# Antibody variants against the BRCT domain of Gloeothece citriformis DNA ligase

The target was the BRCT domain of DNA ligase from Gloeothece citriformis. The site comprised an exposed loop and neighboring helices, which presented a hydrophobic patch bordered by charged side chains.

Target sequence: ISSTPLAGKTVVITGTLPSLKRNEAQELIEKAGGKVTNSVSSKTDYLLVGEDAGSKLTKAQQLGISQLSEEQLLKMINPQE

Starting antibody Fv: VH: QVQLVQSGAEVKKPGASVKVSCKASGYTSTDSIVHWVRQAPGQGLEWMGYIITMVQFTKYNEKFKGKATMTSDTSASTAYMELSSLRSDDTAVYYCARARYGDPEGFAYWGQGTTVTVSS VL: DIVMTQSPSTLSASVGDRVTITCKASQSVGDELAWYQQKPGKAPKLLISDATTLQSGVPSRFSGSGSGTEFTLTISSLQPDDFATYFCQQDDSTPETFGQGTKLEIK

Predicted complex (target, then binder):
Amino acid sequence: ISSTPLAGKTVVITGTLPSLKRNEAQELIEKAGGKVTNSVSSKTDYLLVGEDAGSKLTKAQQLGISQLSEEQLLKMINPQE
Amino acid sequence: QVQLVQSGAEVKKPGASVKVSCKASGYTSTDSIVHWVRQAPGQGLEWMGYIITMVQFTKYNEKFKGKATMTSDTSASTAYMELSSLRSDDTAVYYCARARYGDPEGFAYWGQGTTVTVSS
Amino acid sequence: DIVMTQSPSTLSASVGDRVTITCKASQSVGDELAWYQQKPGKAPKLLISDATTLQSGVPSRFSGSGSGTEFTLTISSLQPDDFATYFCQQDDSTPETFGQGTKLEIK
Repeated sequence: ISSTPLAGKTVVITGTLPSLKRNEAQELIEKAGGKVTNSVSSKTDYLLVGEDAGSKLTKAQQLGISQLSEEQLLKMINPQE
Repeated sequence: QVQLVQSGAEVKKPGASVKVSCKASGYTSTDSIVHWVRQAPGQGLEWMGYIITMVQFTKYNEKFKGKATMTSDTSASTAYMELSSLRSDDTAVYYCARARYGDPEGFAYWGQGTTVTVSS
Repeated sequence: DIVMTQSPSTLSASVGDRVTITCKASQSVGDELAWYQQKPGKAPKLLISDATTLQSGVPSRFSGSGSGTEFTLTISSLQPDDFATYFCQQDDSTPETFGQGTKLEIK
């Protein structure tokens, strides 16, 4: 894993991811230098979106927050593809 | 349906190493998380850690750091766990396990288990 | 580490009985609790995820309840196929941990 591709970034996780449990996704994001929080705010850099996302998705859309799928997160962390 | 097929039983002497394989077959995604769980004779289940195969990210139960090394070969759909410096108390059945794609809670798929016996 | 304590350790019951197995966590795990059935020489089989979600192919006589620190697996009418060992598992935090198991035996 690259040292800090998410350095200084705040991520909120919502919905059910295809492969990662919440704690697994959180471990990965933190290893990549990011921070996971439970609430969407104007300071949120990414929303990691799974199936059946609820009000957090709606709020992220209203605030213009960038969305990531699980696949996109994994590609972001694995720069050697 | 995904099937996990593990390598066969191993009998080893103390100090040796063993590498257990876990091959996924059937329909599967390229991004997967493979967990390893052991069960000593007559004992319960003990979580050893996982590997996120696409990024080779590993998380170990502290108890098994230095004992277990988890790797994967995504082109072969195979995860590996190597146990080093084997001792008699490493005798156990070792399982690989995965969640169902789209439903990551709980281990829906388990390998058949690999019995590792360490005896002098 | 979160300690998962199951009770009872052994349960004797007859076909047709309603049985309950309890799993207590040393700290809250929210709903992050799974139940497994294991028969001798076989891998565990997932019965219930997220405390209450019955897995596809698992008979409806199995149900789960609880949240936080206390969880229950219920078999409403015991069948011969249900005599096995049952484990709970939390996956709220690492290391993931299992209960010590409950052996369900024929009376």

All structures and affinity changes described here were computed, and none was measured. Antibody residues carry the prefix H: (heavy chain) or L: (light chain), while target residues have none, and numbering is sequential along each chain. Each variant was built on and compared with the template, meaning the best design up to that point.

1. H:F107Q was expected to reduce affinity greatly. H:Phe107, in CDR-H3, had no consistent contact with the target, and the variant could not be placed reliably, so contacts did not explain the loss. An aromatic residue at the base of this loop often packs between the variable domains, and glutamine may have removed that support.

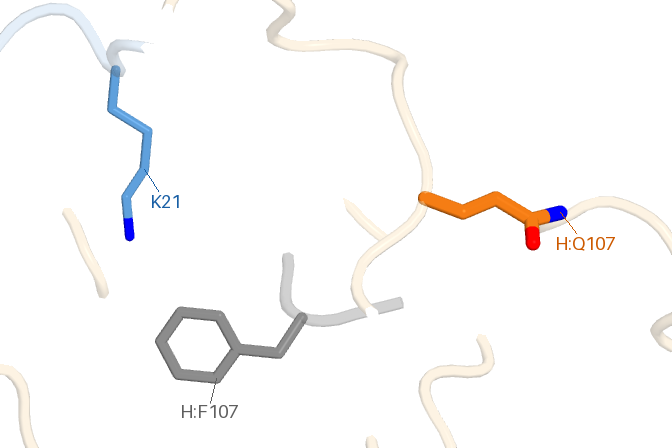
H:F107Q laid onto the template's pose, with the old side chain in gray, the new one in orange and target Lys21 in blue. In every panel, a dashed line is a polar contact in that particular model; the text goes by what most predictions agree on, which may be fewer bonds.

2. For H:M54V/H:P104A, a large reduction in affinity was predicted. H:Met54 in CDR-H2 had rested on Leu74 and made a backbone hydrogen bond to Asn78, while H:Pro104 in CDR-H3 had lain against Thr16, Leu17, Ser19 and Leu20. No dependable complex emerged. Shortening both side chains probably cost packing, although the effects of the two mutations could not be separated.

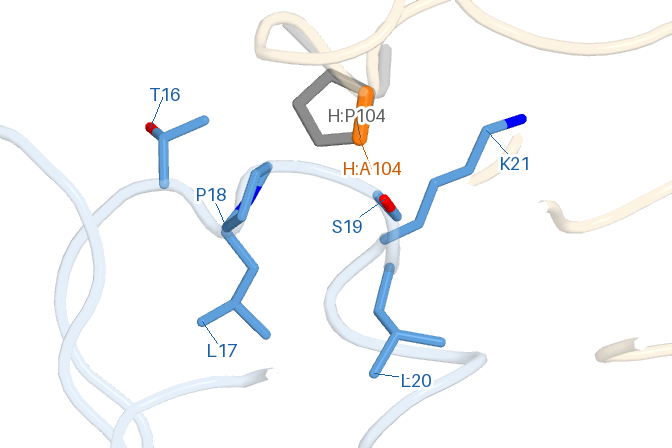
H:P104A with the target loop from Thr16 to Lys21.

3. H:D31N was expected to leave affinity about unchanged, and the template was retained. H:Asp31 in CDR-H1 had only grazed Ser19. Asparagine formed a hydrogen bond to Glu70 and leaned on Leu74, and H:Ile33 gained contact with Ser19, but these additions brought no clear benefit.

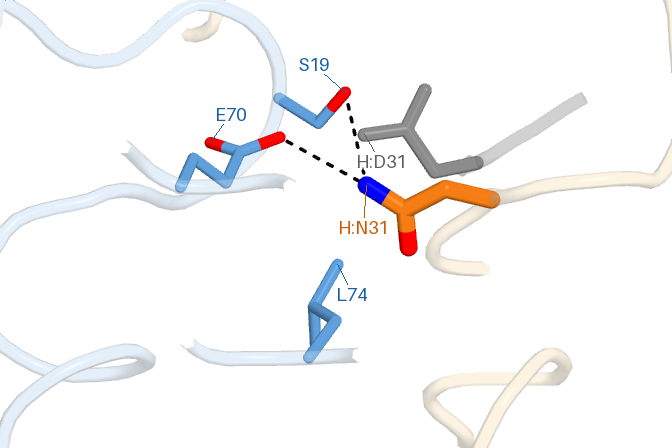
H:D31N with target Ser19, Glu70 and Leu74.

4. H:P104M sharply reduced the expected affinity. The proline ring had fitted against the target loop between Thr16 and Leu20, and with methionine the binding geometry became uncertain. Proline is compact and restrains the backbone, so a long, flexible replacement may have both crowded the target and loosened CDR-H3.

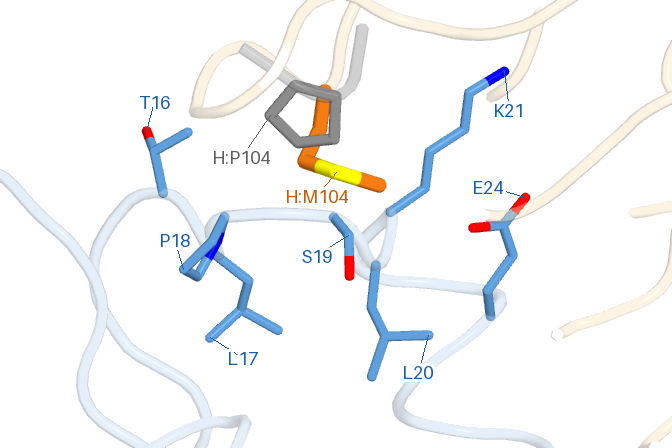
H:P104M with target Thr16 to Lys21 and Glu24.

5. H:K59H was predicted to reduce affinity. H:Lys59 in CDR-H2 had lain along Glu27 and formed a salt bridge with it. The variant gave no trustworthy structure, but histidine, being shorter and mostly uncharged at neutral pH, was unlikely to preserve that pairing.

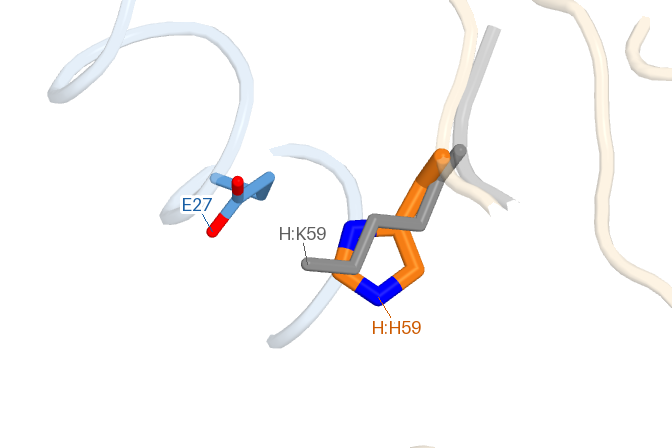
H:K59H with target Glu27.

6. With H:F57I, affinity was expected to fall. H:Phe57 in CDR-H2 had covered Ile1, Glu27, Leu28 and Lys31, whereas the contacts of isoleucine could not be established. A broad ring can span a leucine and the aliphatic stems of charged residues, a surface that the smaller, branched side chain probably covered less well.

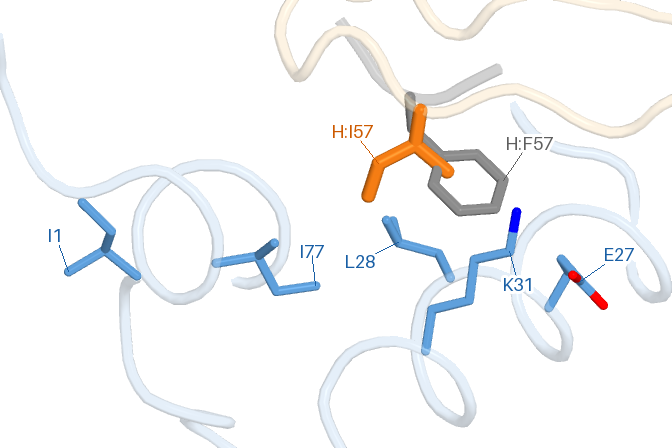
H:F57I with target Ile1, Glu27, Leu28, Lys31 and Ile77.

7. L:D91Q made little difference to predicted affinity and was not carried forward. L:Asp91 in CDR-L3 had packed against Lys21, formed a salt bridge with it and made a backbone hydrogen bond to Asn23. Glutamine kept all but the salt bridge, and H:Ile33 picked up Ser19. The charge seemed dispensable in this template, perhaps because L:Glu96 also paired with Lys21.

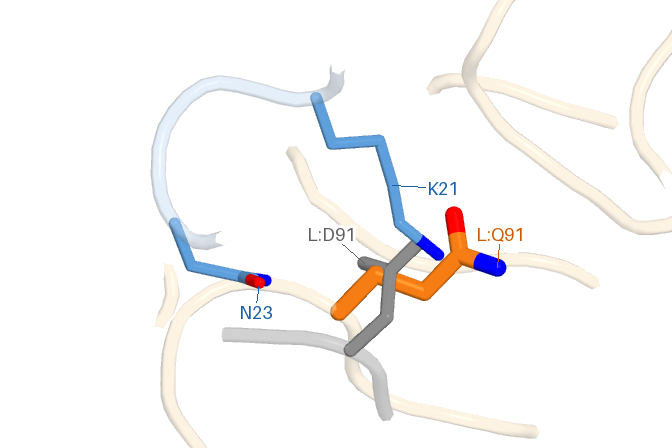
L:D91Q with target Lys21 and Asn23.

8. H:G102R was expected to reduce affinity. H:Gly102 in CDR-H3 had joined Pro18 through a hydrogen bond between the two backbones, and the arginine variant had no well-defined placement. Such a close approach may have depended on glycine's lack of a side chain or on its conformational freedom.

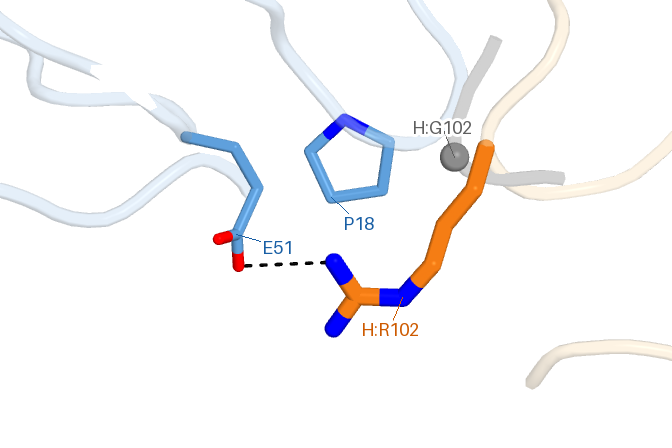
H:G102R with target Pro18 and Glu51.

9. L:D91L lowered the predicted affinity. The modelled complex was too uncertain to show what became of the aspartate's contacts with Lys21 and Asn23. Since neutral glutamine had been tolerated, the likelier problem was a branched, nonpolar group in polar surroundings, rather than the loss of charge alone.

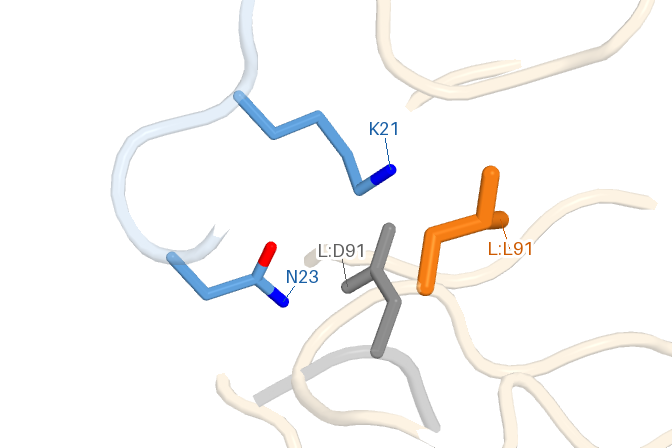
L:D91L with target Lys21 and Asn23.

10. H:I33Y was expected to reduce affinity severely. H:Ile33 in CDR-H1 had sat against Leu20 and Glu24, and no reliable arrangement was found with tyrosine. The much larger ring probably lacked room where the target loop met the helix.

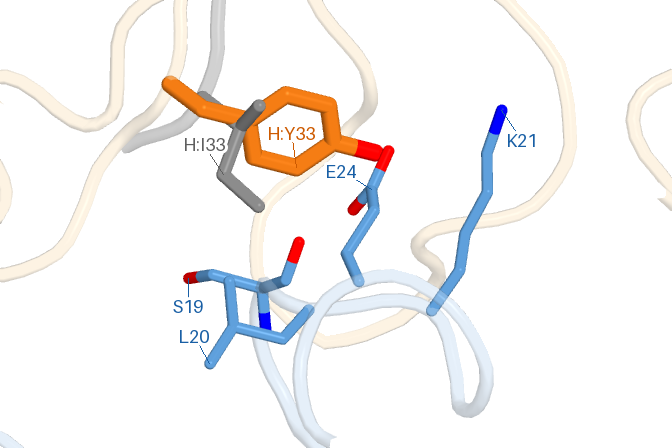
H:I33Y with target Ser19, Leu20, Lys21 and Glu24.

11. After H:D31S, predicted affinity was about the same, and the template stood. A glancing contact with Ser19 gave way to an equally faint one with Leu74, and H:Pro104 lost its contact with Leu17. Together with variant 3, this suggested that H:31 accepted different small polar residues.

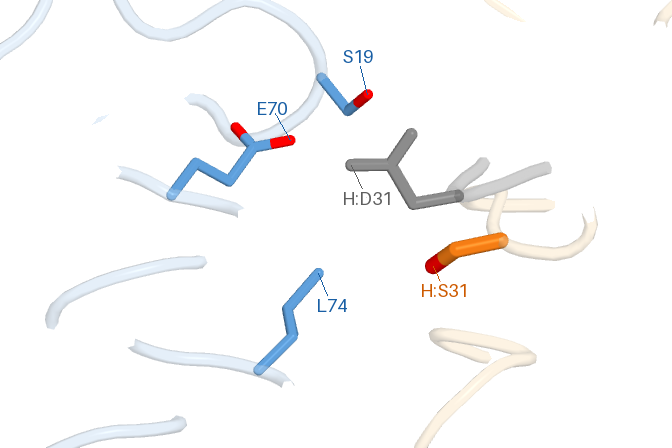
H:D31S with target Ser19, Glu70 and Leu74.

12. H:I33V was expected to enhance affinity, and this variant became the template. Valine kept the contact with Glu24 but no longer reached Leu20, and H:Pro104 lost its packing against Ser19. These losses did not explain the gain. Given the result with tyrosine, one reading was that the position was cramped and a smaller side chain let the surfaces settle more comfortably.

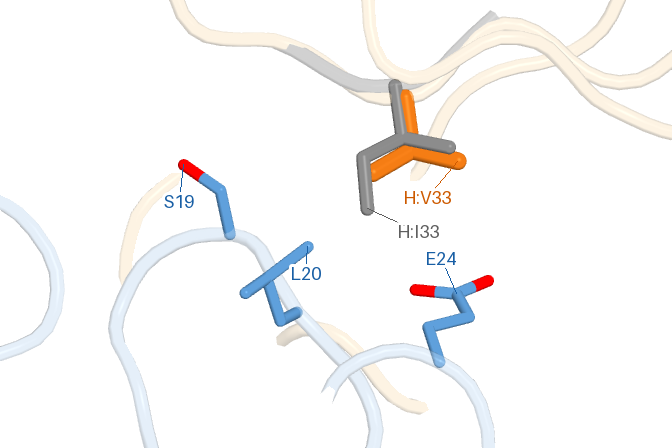
H:I33V with target Ser19, Leu20 and Glu24.

13. H:D31N/L:D92L enhanced the predicted affinity, and both mutations were carried forward. In this template H:Asp31 had made a backbone hydrogen bond to Ser19 while lying near the like-charged Glu70. Asparagine hydrogen-bonded to Ser19 and rested on Leu74. In CDR-L3, L:Asp92 had made a backbone hydrogen bond to Asn23, which leucine only brushed. Removing negative charge near an acidic surface may have helped. However, H:D31N alone had been neutral on the earlier template and L:D92L was not tried alone, so neither could take the credit.

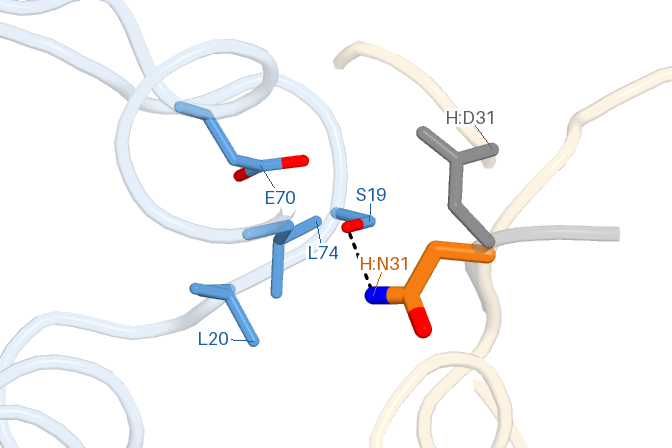
H:D31N with target Ser19, Leu20, Glu70 and Leu74.

14. For H:V55W, a steep drop in affinity was expected. H:Val55 in CDR-H2 had nestled among Ile1, Leu28, Leu74, Ile77 and Asn78, and the variant's position on the target was unresolved. Although this patch was largely hydrophobic, tryptophan was probably too bulky for the space valine had occupied.

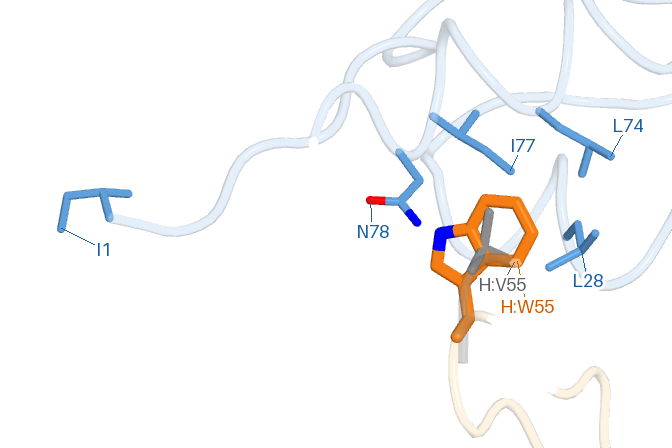
H:V55W with target Ile1, Leu28, Leu74, Ile77 and Asn78.

15. L:E96Y was predicted to enhance affinity and entered the template. L:Glu96 in CDR-L3 had formed a salt bridge with Lys21 but sat close to Glu24. Tyrosine instead hydrogen-bonded to Asn23 and Glu24, while Lys21 gained salt bridges to H:Glu105 and L:Glu32. H:Pro104 traded contact with Lys21 for Ser19, and Glu24 lost its packing against H:Val33 and its hydrogen bond to H:His35. The gain plausibly came from replacing a repulsion with hydrogen bonds while other acidic residues satisfied Lys21.

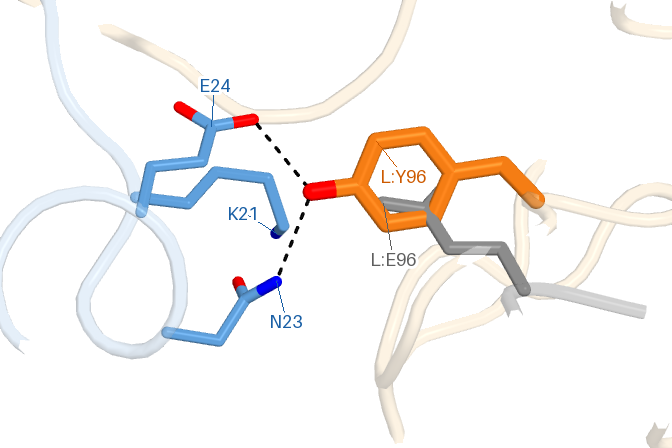
L:E96Y with target Lys21, Asn23 and Glu24.

16. H:V55L/L:D91W was expected to reduce affinity greatly. Leucine kept the valine's contacts with Leu28, Leu74 and Asn78 and added Ile77. Tryptophan kept the packing and backbone hydrogen bond with Lys21 but lost the salt bridge. Elsewhere, H:Asn31 lost its hydrogen bond to Ser19, H:Phe57 left Glu27 and H:Pro104 left Thr16, while H:Val33 gained packing against Ser19, as did H:Glu105 and L:Tyr96 against Lys21. Added bulk may have shifted the interface, but the loss could not be assigned to either mutation.

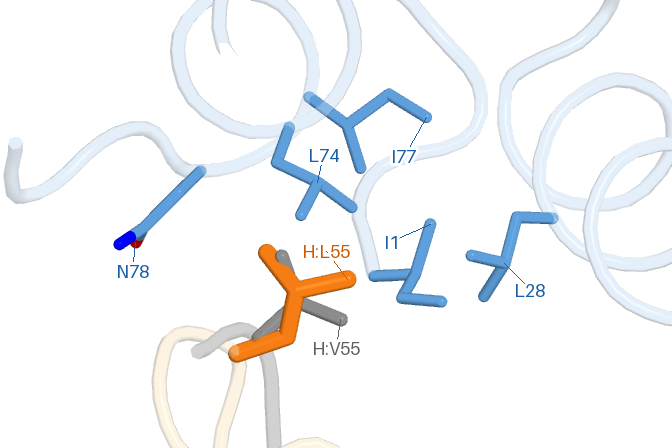
H:V55L with target Ile1, Leu28, Leu74, Ile77 and Asn78.

17. L:L92Q left the expected affinity essentially level and was not adopted. Glutamine made a backbone hydrogen bond to Asn23, which leucine had scarcely reached, while H:Val55 lost contact with Leu28. The position therefore did not appear to need a hydrophobic side chain.

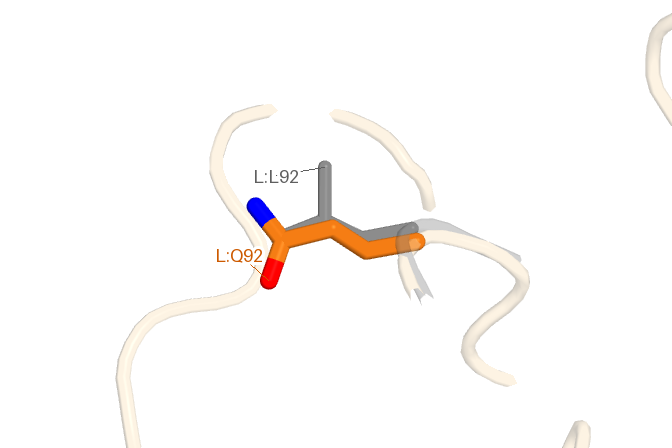
L:L92Q, with no target residue near enough to be drawn.

The best design overall was variant 15, which carried H:D31N/H:I33V/L:D92L/L:E96Y. Its interface was modelled with confidence, and its affinity was expected to be greatly enhanced over that of the starting antibody.

Final sequence: VH: QVQLVQSGAEVKKPGASVKVSCKASGYTSTNSVVHWVRQAPGQGLEWMGYIITMVQFTKYNEKFKGKATMTSDTSASTAYMELSSLRSDDTAVYYCARARYGDPEGFAYWGQGTTVTVSS VL: DIVMTQSPSTLSASVGDRVTITCKASQSVGDELAWYQQKPGKAPKLLISDATTLQSGVPSRFSGSGSGTEFTLTISSLQPDDFATYFCQQDLSTPYTFGQGTKLEIK

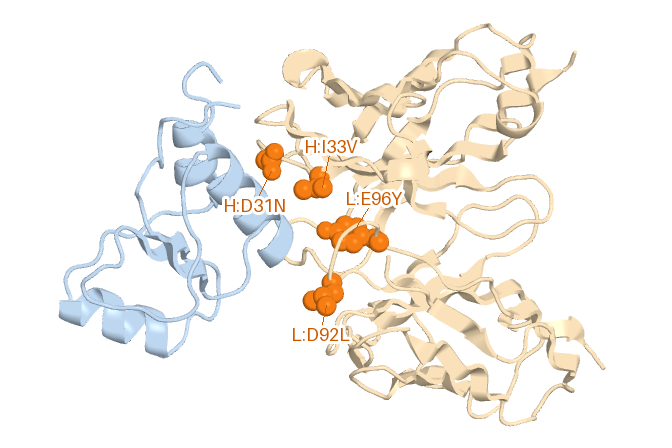
The whole final complex, with the target in pale blue, the antibody in pale orange and the side chains that differ from the start as orange spheres.

On the target's helices, the predictions favored closely fitted hydrophobic residues from CDR-H2. H:Ile52, H:Met54 and H:Val55 together covered the patch around Leu20, Leu28 and Leu74, beside an aromatic ring at H:57 and a lysine at H:59 paired with Glu27. Along the target loop they favored a compact stretch of CDR-H3, with H:Tyr101 against Pro18, glycine at H:102 for the backbone hydrogen bond and proline at H:104. Valine was preferred to the larger residues tried at H:33.

Around the charged residues, the predictions favored acidic side chains facing Lys21 (H:Glu105, L:Glu32 and L:Asp91) and a neutral hydrogen-bonding one, L:Tyr96, facing Asn23 and Glu24. Positions H:31 and L:92 were more permissive, and both were uncharged in the best design. The changes to avoid, by these predictions, were large side chains at H:33, H:55, H:102 or H:104, a nonpolar residue at L:91, and loss of H:Phe57, H:Lys59 or H:Phe107, even though the last made no steady contact with the target.